The target is a DUF951 domain-containing protein from Bacillota.

Target sequence: MEKKQYALGDIVMMKKQHPCGTNAWEIIRMGADIKIRCTGCGHIVMLPRQKFERMLKKILEAAEEKAE

Starting binder: SRVRRLVRKVERAKSVDEMSRLIVELIRNMPRSDPERSSRIVMRLIKRLFEKFAKRNKEKVLDRISEILVAWHKKFGGAYVDELWFLSDELAD

In silico complex, binder last:
Amino acid sequence: MEKKQYALGDIVMMKKQHPCGTNAWEIIRMGADIKIRCTGCGHIVMLPRQKFERMLKKILEAAEEKAE
Amino acid sequence: SRVRRLVRKVERAKSVDEMSRLIVELIRNMPRSDPERSSRIVMRLIKRLFEKFAKRNKEKVLDRISEILVAWHKKFGGAYVDELWFLSDELAD
Repeated sequence: MEKKQYALGDIVMMKKQHPCGTNAWEIIRMGADIKIRCTGCGHIVMLPRQKFERMLKKILEAAEEKAE
Repeated sequence: SRVRRLVRKVERAKSVDEMSRLIVELIRNMPRSDPERSSRIVMRLIKRLFEKFAKRNKEKVLDRISEILVAWHKKFGGAYVDELWFLSDELAD
């Protein structure tokens, strides 16, 4: 299983680039749905967790690394 | 109407590049007043583009769809852009 470990505050890249801008999204809410915000333009997308996991390509920055 | 004529041209297109170019032209000519209806038309035509050409040209078709989504975003901003993006992701799957 290629399931990525992701957490609140992570910056992630999606498999397909969204036309709003940079393919780098901050996870700003985690629950039954995942809310992500484009780091380039501020566009917010809310996805069911399962769809988010399917669309996730990789984690660019882990939130733990940004805490400092 | 101009929109209706362009839709017919899109449906009759004989290549990936011709069809995608016409979809972009269509988006540029669509009224901004009803983005929901415009999105339904564009989603249908994207599915047709994929159905007609992806068997032999999937990677190129997906690239052209990405360009169509950029054109949509330029015209309509965030309105229905996520639905179009989700469709693109489903077709790529």

All structures and outcomes here are computed, not measured, with each mutation's effect inferred from how the predicted interface changes.

## Trial 1: V70Y and D93E

Problem: Predict the consequence of V70Y with D93E for target engagement.

Solution: Predicted engagement is much weaker. In the binder, Val70 on helix 4 grazes target Pro19, and the terminal Asp93 grazes target Arg54. The variant cannot be placed reliably. Tyrosine may crowd the target's Pro19 loop, but either mutation could be responsible. The starting design remains the current lead.

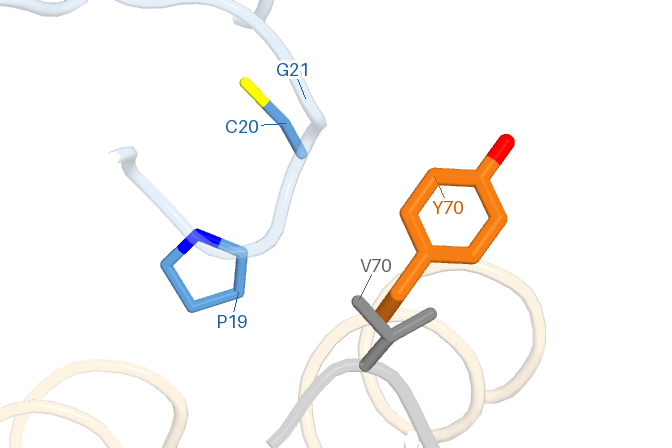
V70Y near target Pro19, Cys20 and Gly21, with the old side chain gray, the new one orange and target residues blue. In every panel, a dashed line is a polar contact in that particular model; only those that persist from model to model count as bonds in the text.

## Trial 2: D89K

Problem: Does predicted binding survive D89K intact?

Solution: No, it weakens sharply. Binder Asp89, on helix 5, rests against target Met55, and with lysine no dependable pose emerges. The target's nearby Lys16, Lys51 and Arg54 plausibly repel the new positive charge. The mutation is dropped.

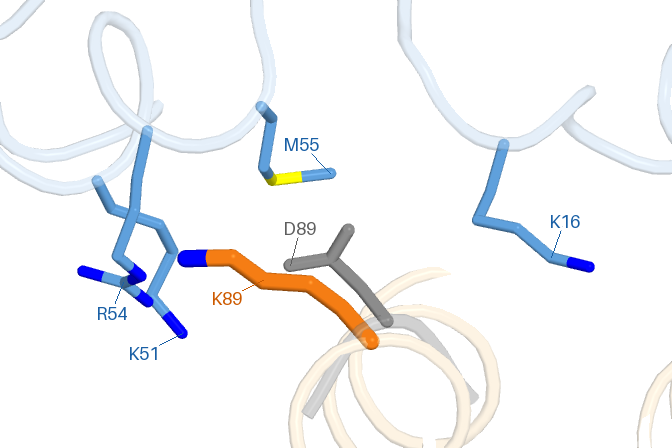
D89K overlaid on the earlier design's pose, near target Lys16, Lys51, Arg54 and Met55.

## Trial 3: L62E and L69F

Problem: Would L62E with L69F tighten or loosen the modelled grip on the target?

Solution: Loosen it greatly. On binder helix 4, Leu62 brushes target Lys16 and Leu69 lies against target Pro19. The variant's placement is uncertain. Glutamate should suit a lysine neighbor, so phenylalanine's bulk is the likelier, though unproven, problem. Neither is kept.

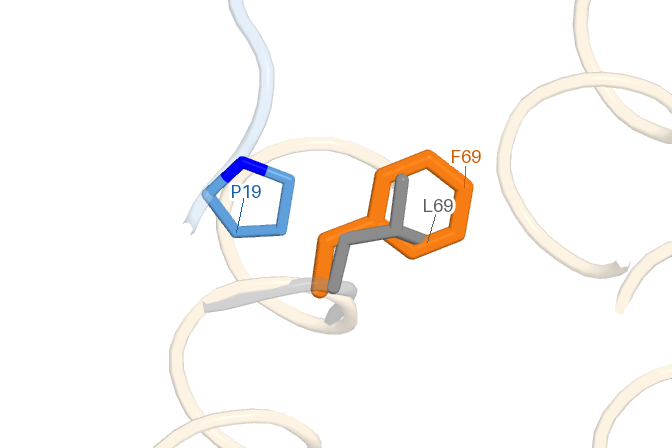
L69F overlaid on the earlier design's pose, beside target Pro19.

## Trial 4: D89Q

Problem: Does D89Q weaken the interaction between binder and target?

Solution: No, the predicted interaction is essentially unaffected. Binder Gln89 keeps aspartate's contact with target Met55, reaches target Lys15 and hydrogen-bonds to the target's Lys16 backbone. Meanwhile, binder His73 loses target Cys20. A neutral amide seems acceptable here, but the current lead stands.

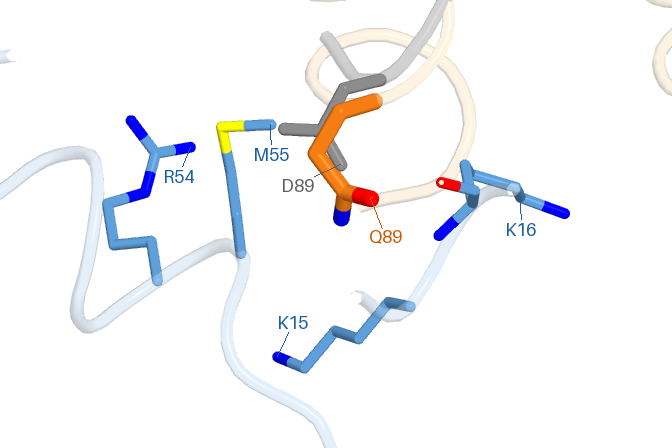
D89Q among target Lys15, Lys16, Arg54 and Met55.

## Trial 5: F86M

Problem: Is the interaction likely to be reinforced by F86M?

Solution: No, it is predicted to be badly undermined. Binder Phe86, on helix 5, covers target Val45 and Leu47 on a strand and Lys51 and Met55 on a helix. Methionine leaves the pose unresolved. In this design, a flexible chain may fill that largely greasy patch less well than a ring. Phe86 stays.

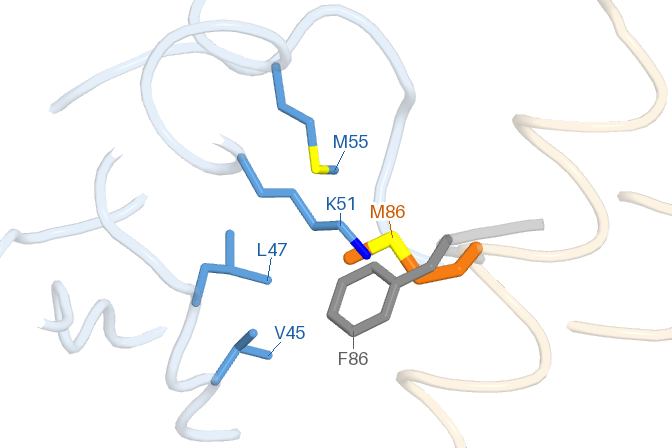
F86M facing target Val45, Leu47, Lys51 and Met55.

## Trial 6: E90Q and A92Y

Problem: Would you expect E90Q with A92Y to help this binder engage the target?

Solution: No, it should hinder engagement severely. On binder helix 5, Glu90 forms a salt bridge with target Lys51, and Ala92 skims target Lys16. No convincing complex is predicted for the variant. Lost charge, added bulk or both could explain this, and both mutations are discarded.

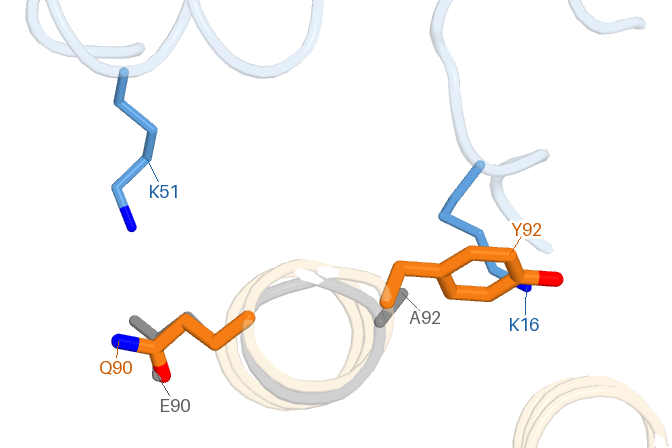
E90Q and A92Y overlaid on the earlier design's pose, near target Lys51 and Lys16.

## Trial 7: H73Y and G78H

Problem: Predict how H73Y with G78H affects target engagement.

Solution: Probably stronger engagement, by the prediction. Tyr73 on binder helix 4 keeps histidine's contacts with target Pro19 and Cys20. In a binder loop, His78 meets target His43, where glycine had no steady partner. Binder Val70 also settles against Pro19, while binder Trp85 loses a hydrogen bond to the target's Gln17 backbone. Broader coverage may explain the gain, though the two contributions cannot be separated. This becomes the current lead.

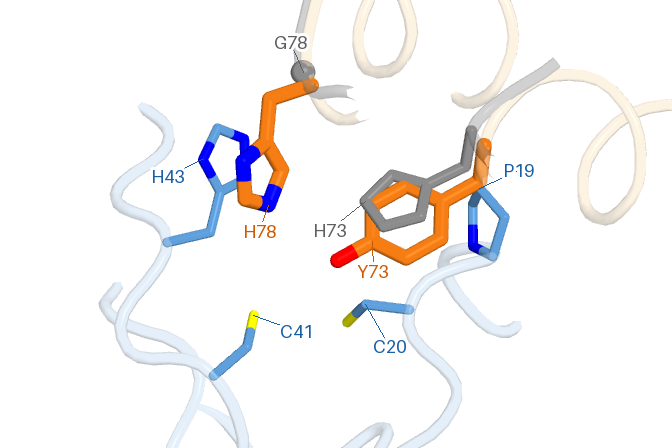
H73Y and G78H beside target Pro19, Cys20, Cys41 and His43.

## Trial 8: F86L

Problem: Does modelled binding come through F86L intact?

Solution: No, it weakens considerably. Binder Leu86 retains target Leu47 and Met55 but gives up Val45 and Lys51. Binder Asp82 and Ala92 lose touch with target Val45 and Lys16, respectively, although binder Asp89 gains a salt bridge to Lys51. Leucine's shape apparently suits this patch poorly, and it is rejected.

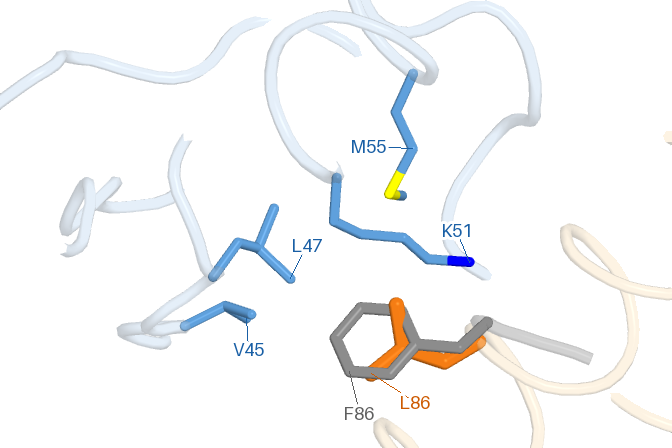
F86L facing target Val45, Leu47, Lys51 and Met55.

## Trial 9: S88Q

Problem: Would S88Q tighten or loosen the predicted grip?

Solution: Tighten it. Ser88 on binder helix 5 has no consistent target contact, whereas glutamine lies against Lys16 in the target's loop. The longer, uncharged side chain presumably spans a gap that serine cannot. S88Q joins the current lead.

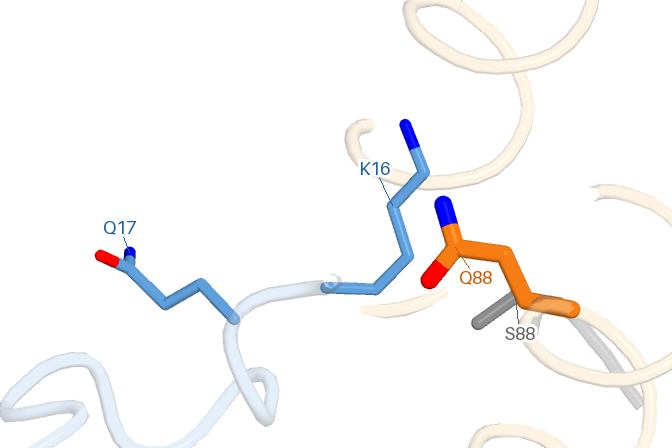
S88Q near target Lys16 and Gln17.

## Trial 10: F86H

Problem: Does F86H weaken the modelled interaction?

Solution: Yes, substantially. Histidine replaces the binder ring covering target Val45, Leu47 and Met55, and the complex no longer has a trustworthy arrangement. Although aromatic, histidine is smaller and more polar, probably a poor match for these hydrophobic neighbors. Phe86 is retained.

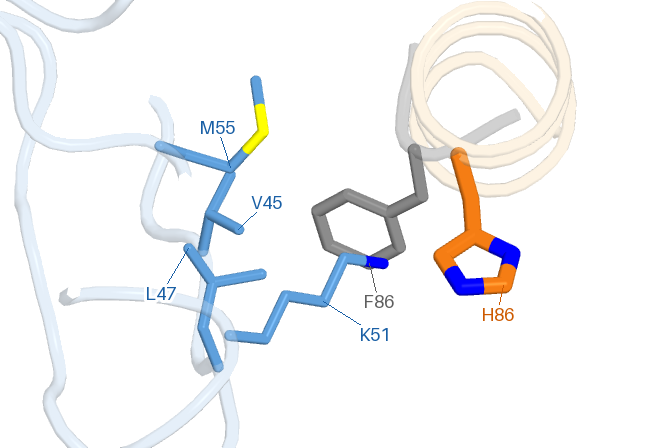
F86H facing target Val45, Leu47, Lys51 and Met55.

## Trial 11: V81T and D89N

Problem: Are V81T and D89N together likely to reinforce the interaction?

Solution: Yes, it is predicted to be reinforced. On binder helix 5, Thr81 keeps valine's contact with target Pro19 but loses His18, while Asn89 adds target Lys16 to aspartate's Met55 contact. Binder Asp93 gains a salt bridge with target Arg54, and binder Val70 leaves Pro19. The new contacts may outweigh the losses, but neither mutation can take sole credit. Both enter the current lead.

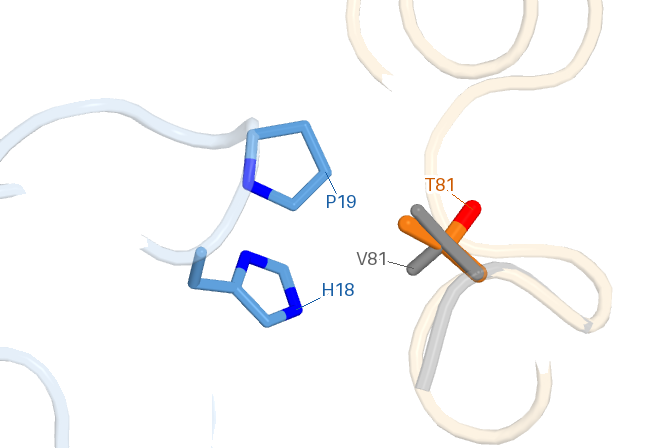
V81T beside target His18 and Pro19.

## Trial 12: W85Q and Q88W

Problem: Would you expect W85Q with Q88W to help engagement?

Solution: No, it should hinder it greatly. Trp85 on binder helix 5 nestles among target Met14, Gln17, His18, Pro19, Trp25, Val45 and Met55 and hydrogen-bonds to the Lys16 backbone. Binder Gln88 also touches Lys16. The swap yields no credible pose, probably because glutamine cannot fill tryptophan's pocket, though Trp88 could also interfere. The current lead is unchanged.

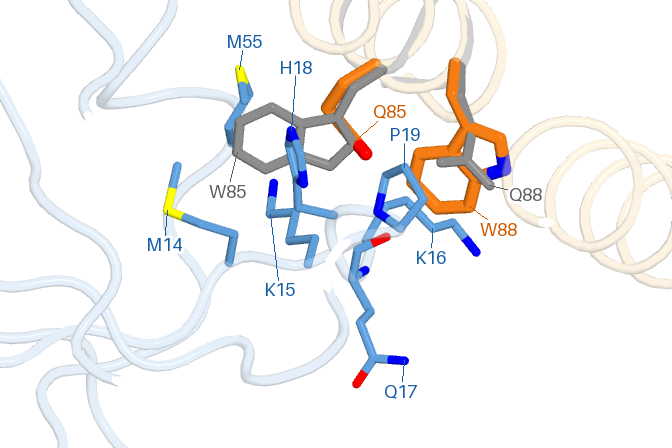
W85Q and Q88W overlaid on the earlier design's pose, near target Met14, Lys16, His18, Pro19 and Met55.

## Trial 13: L62E and D93W

Problem: Predict the effect of L62E with D93W on engagement.

Solution: Probably no change. Binder Glu62 turns leucine's faint contact with target Lys16 into a salt bridge, while binder Trp93 trades aspartate's bridge to target Arg54 for packing against Arg54 and Met55. Binder Glu90 regains its bridge to target Lys51, but binder Trp85 loses target Pro19. Gains and losses may cancel, and neither mutation is adopted. Glu62's tolerance here adds to the suspicion of L69F in trial 3.

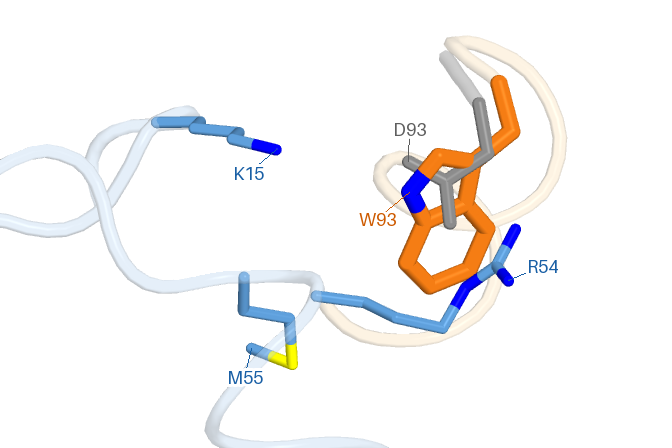
D93W near target Lys15, Arg54 and Met55.

## Trial 14: Y73A and W85F

Problem: Does predicted binding withstand Y73A with W85F?

Solution: No, it falls steeply, and the binder's position becomes uncertain. Alanine removes the binder ring touching target Pro19 and Cys20. Phenylalanine is smaller than binder Trp85 and has no side-chain donor for the target's Lys16 backbone. Either loss could matter, and both original residues stay.

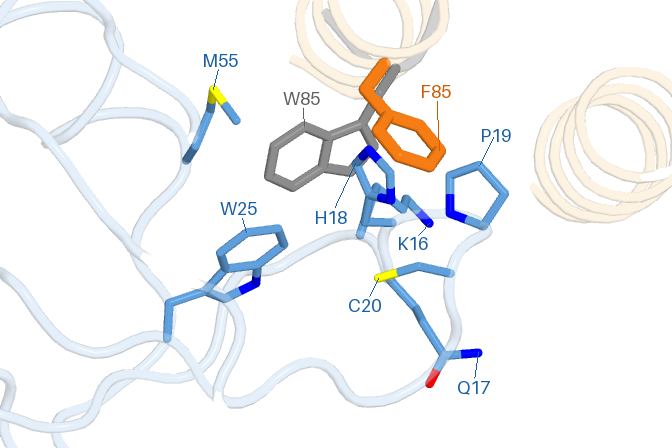
W85F overlaid on the earlier design's pose, near target Lys16, His18, Pro19, Trp25 and Met55.

## Trial 15: H78G and F86Y

Problem: Would H78G with F86Y tighten or loosen the computed grip?

Solution: Loosen it markedly. Returning binder position 78 to glycine removes its contact with target His43. Binder Tyr86 keeps target Val45 and Leu47 but loses Met55, perhaps because its hydroxyl shifts the ring. The blame cannot be divided, and the pair is set aside.

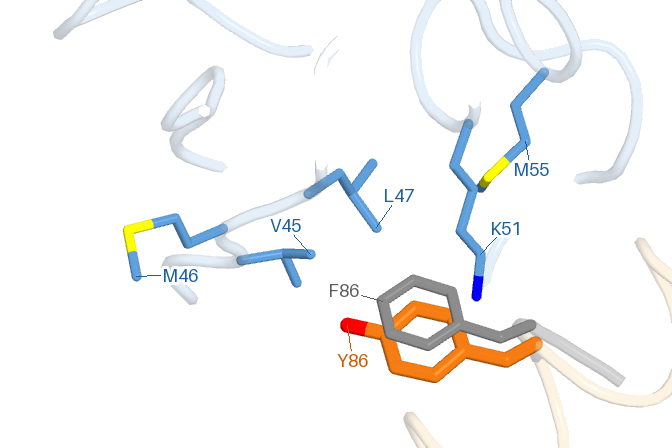
F86Y near target Val45, Leu47, Lys51 and Met55.

## Trial 16: F86S and Q88S

Problem: Do F86S and Q88S weaken the predicted interaction?

Solution: Yes, drastically, with no reliable pose remaining. Binder Ser86 is probably too small and polar to cover target Val45, Leu47 and Met55, and Q88S undoes the helpful extension toward target Lys16. Neither is carried forward.

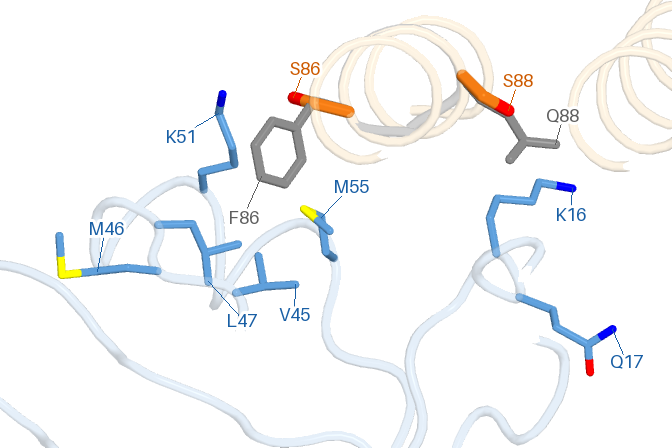
F86S and Q88S overlaid on the earlier design's pose, near target Lys16, Val45, Leu47 and Met55.

## Trial 17: Y73F and F86M

Problem: Is Y73F with F86M likely to reinforce the interaction?

Solution: No, it is predicted to stay about as it is. Binder Phe73 preserves tyrosine's contacts with target Pro19 and Cys20, suggesting the hydroxyl is dispensable. Binder Met86 holds target Leu47 and Met55 but loses Val45. Unlike in trial 5, methionine is tolerated, perhaps supported by Phe73 or the mutations adopted since; the contacts do not settle why. The current lead stands.

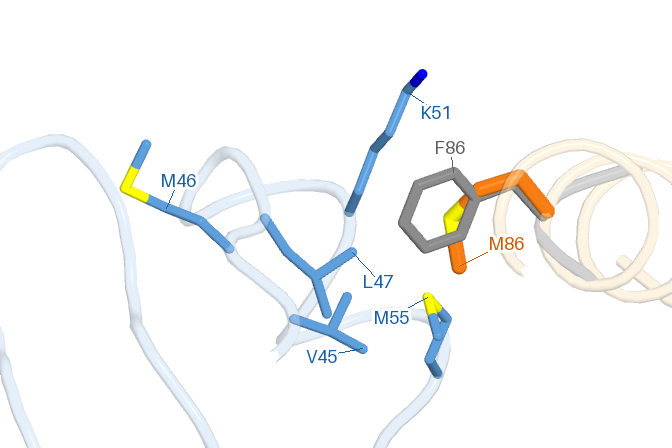
F86M near target Val45, Leu47, Lys51 and Met55.

## What the predictions favor

The best design comes from trial 11 and carries H73Y, G78H, V81T, S88Q and D89N. Its interface is confidently modelled, and its predicted binding is far better than the starting binder's.

Final sequence: SRVRRLVRKVERAKSVDEMSRLIVELIRNMPRSDPERSSRIVMRLIKRLFEKFAKRNKEKVLDRISEILVAWYKKFGHAYTDELWFLQNELAD

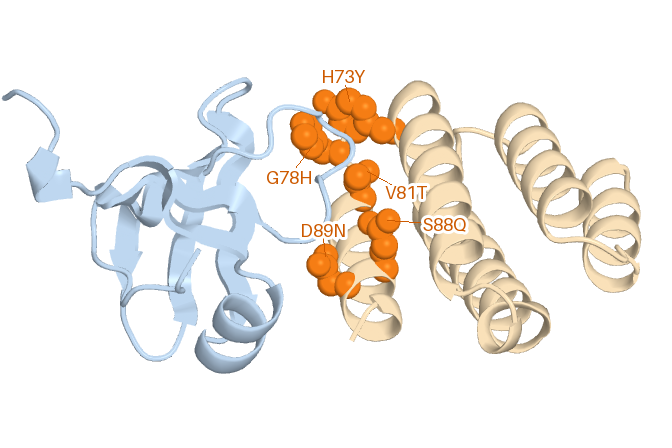
The final complex, with the target pale blue, the binder pale orange and side chains that differ from the start as orange spheres.

The predictions favor a hydrophobic center on binder helix 5. Trp85 fills the pocket beside the target's Lys16–Pro19 loop, and both variants replacing it fare badly, though each has a second mutation. Phe86 covers target Val45, Leu47 and Met55. Only methionine ever matches it, and only in one setting.

Around that center, binder Leu69, Thr81 and an aromatic ring at 73 surround target Pro19. Binder His78 meets target His43, and binder Asp82 hydrogen-bonds to target His18 and His43, a role no trial tests. Along the target's positively charged edge, the models favor neutral amides at binder positions 88 and 89 near Lys16, while binder Asp93 pairs with Arg54.

The predictions argue against lysine at binder position 89 and against leucine or polar side chains at 86. More tentatively, they discourage shrinking Trp85 or introducing bulky rings at 69, 70 or 92.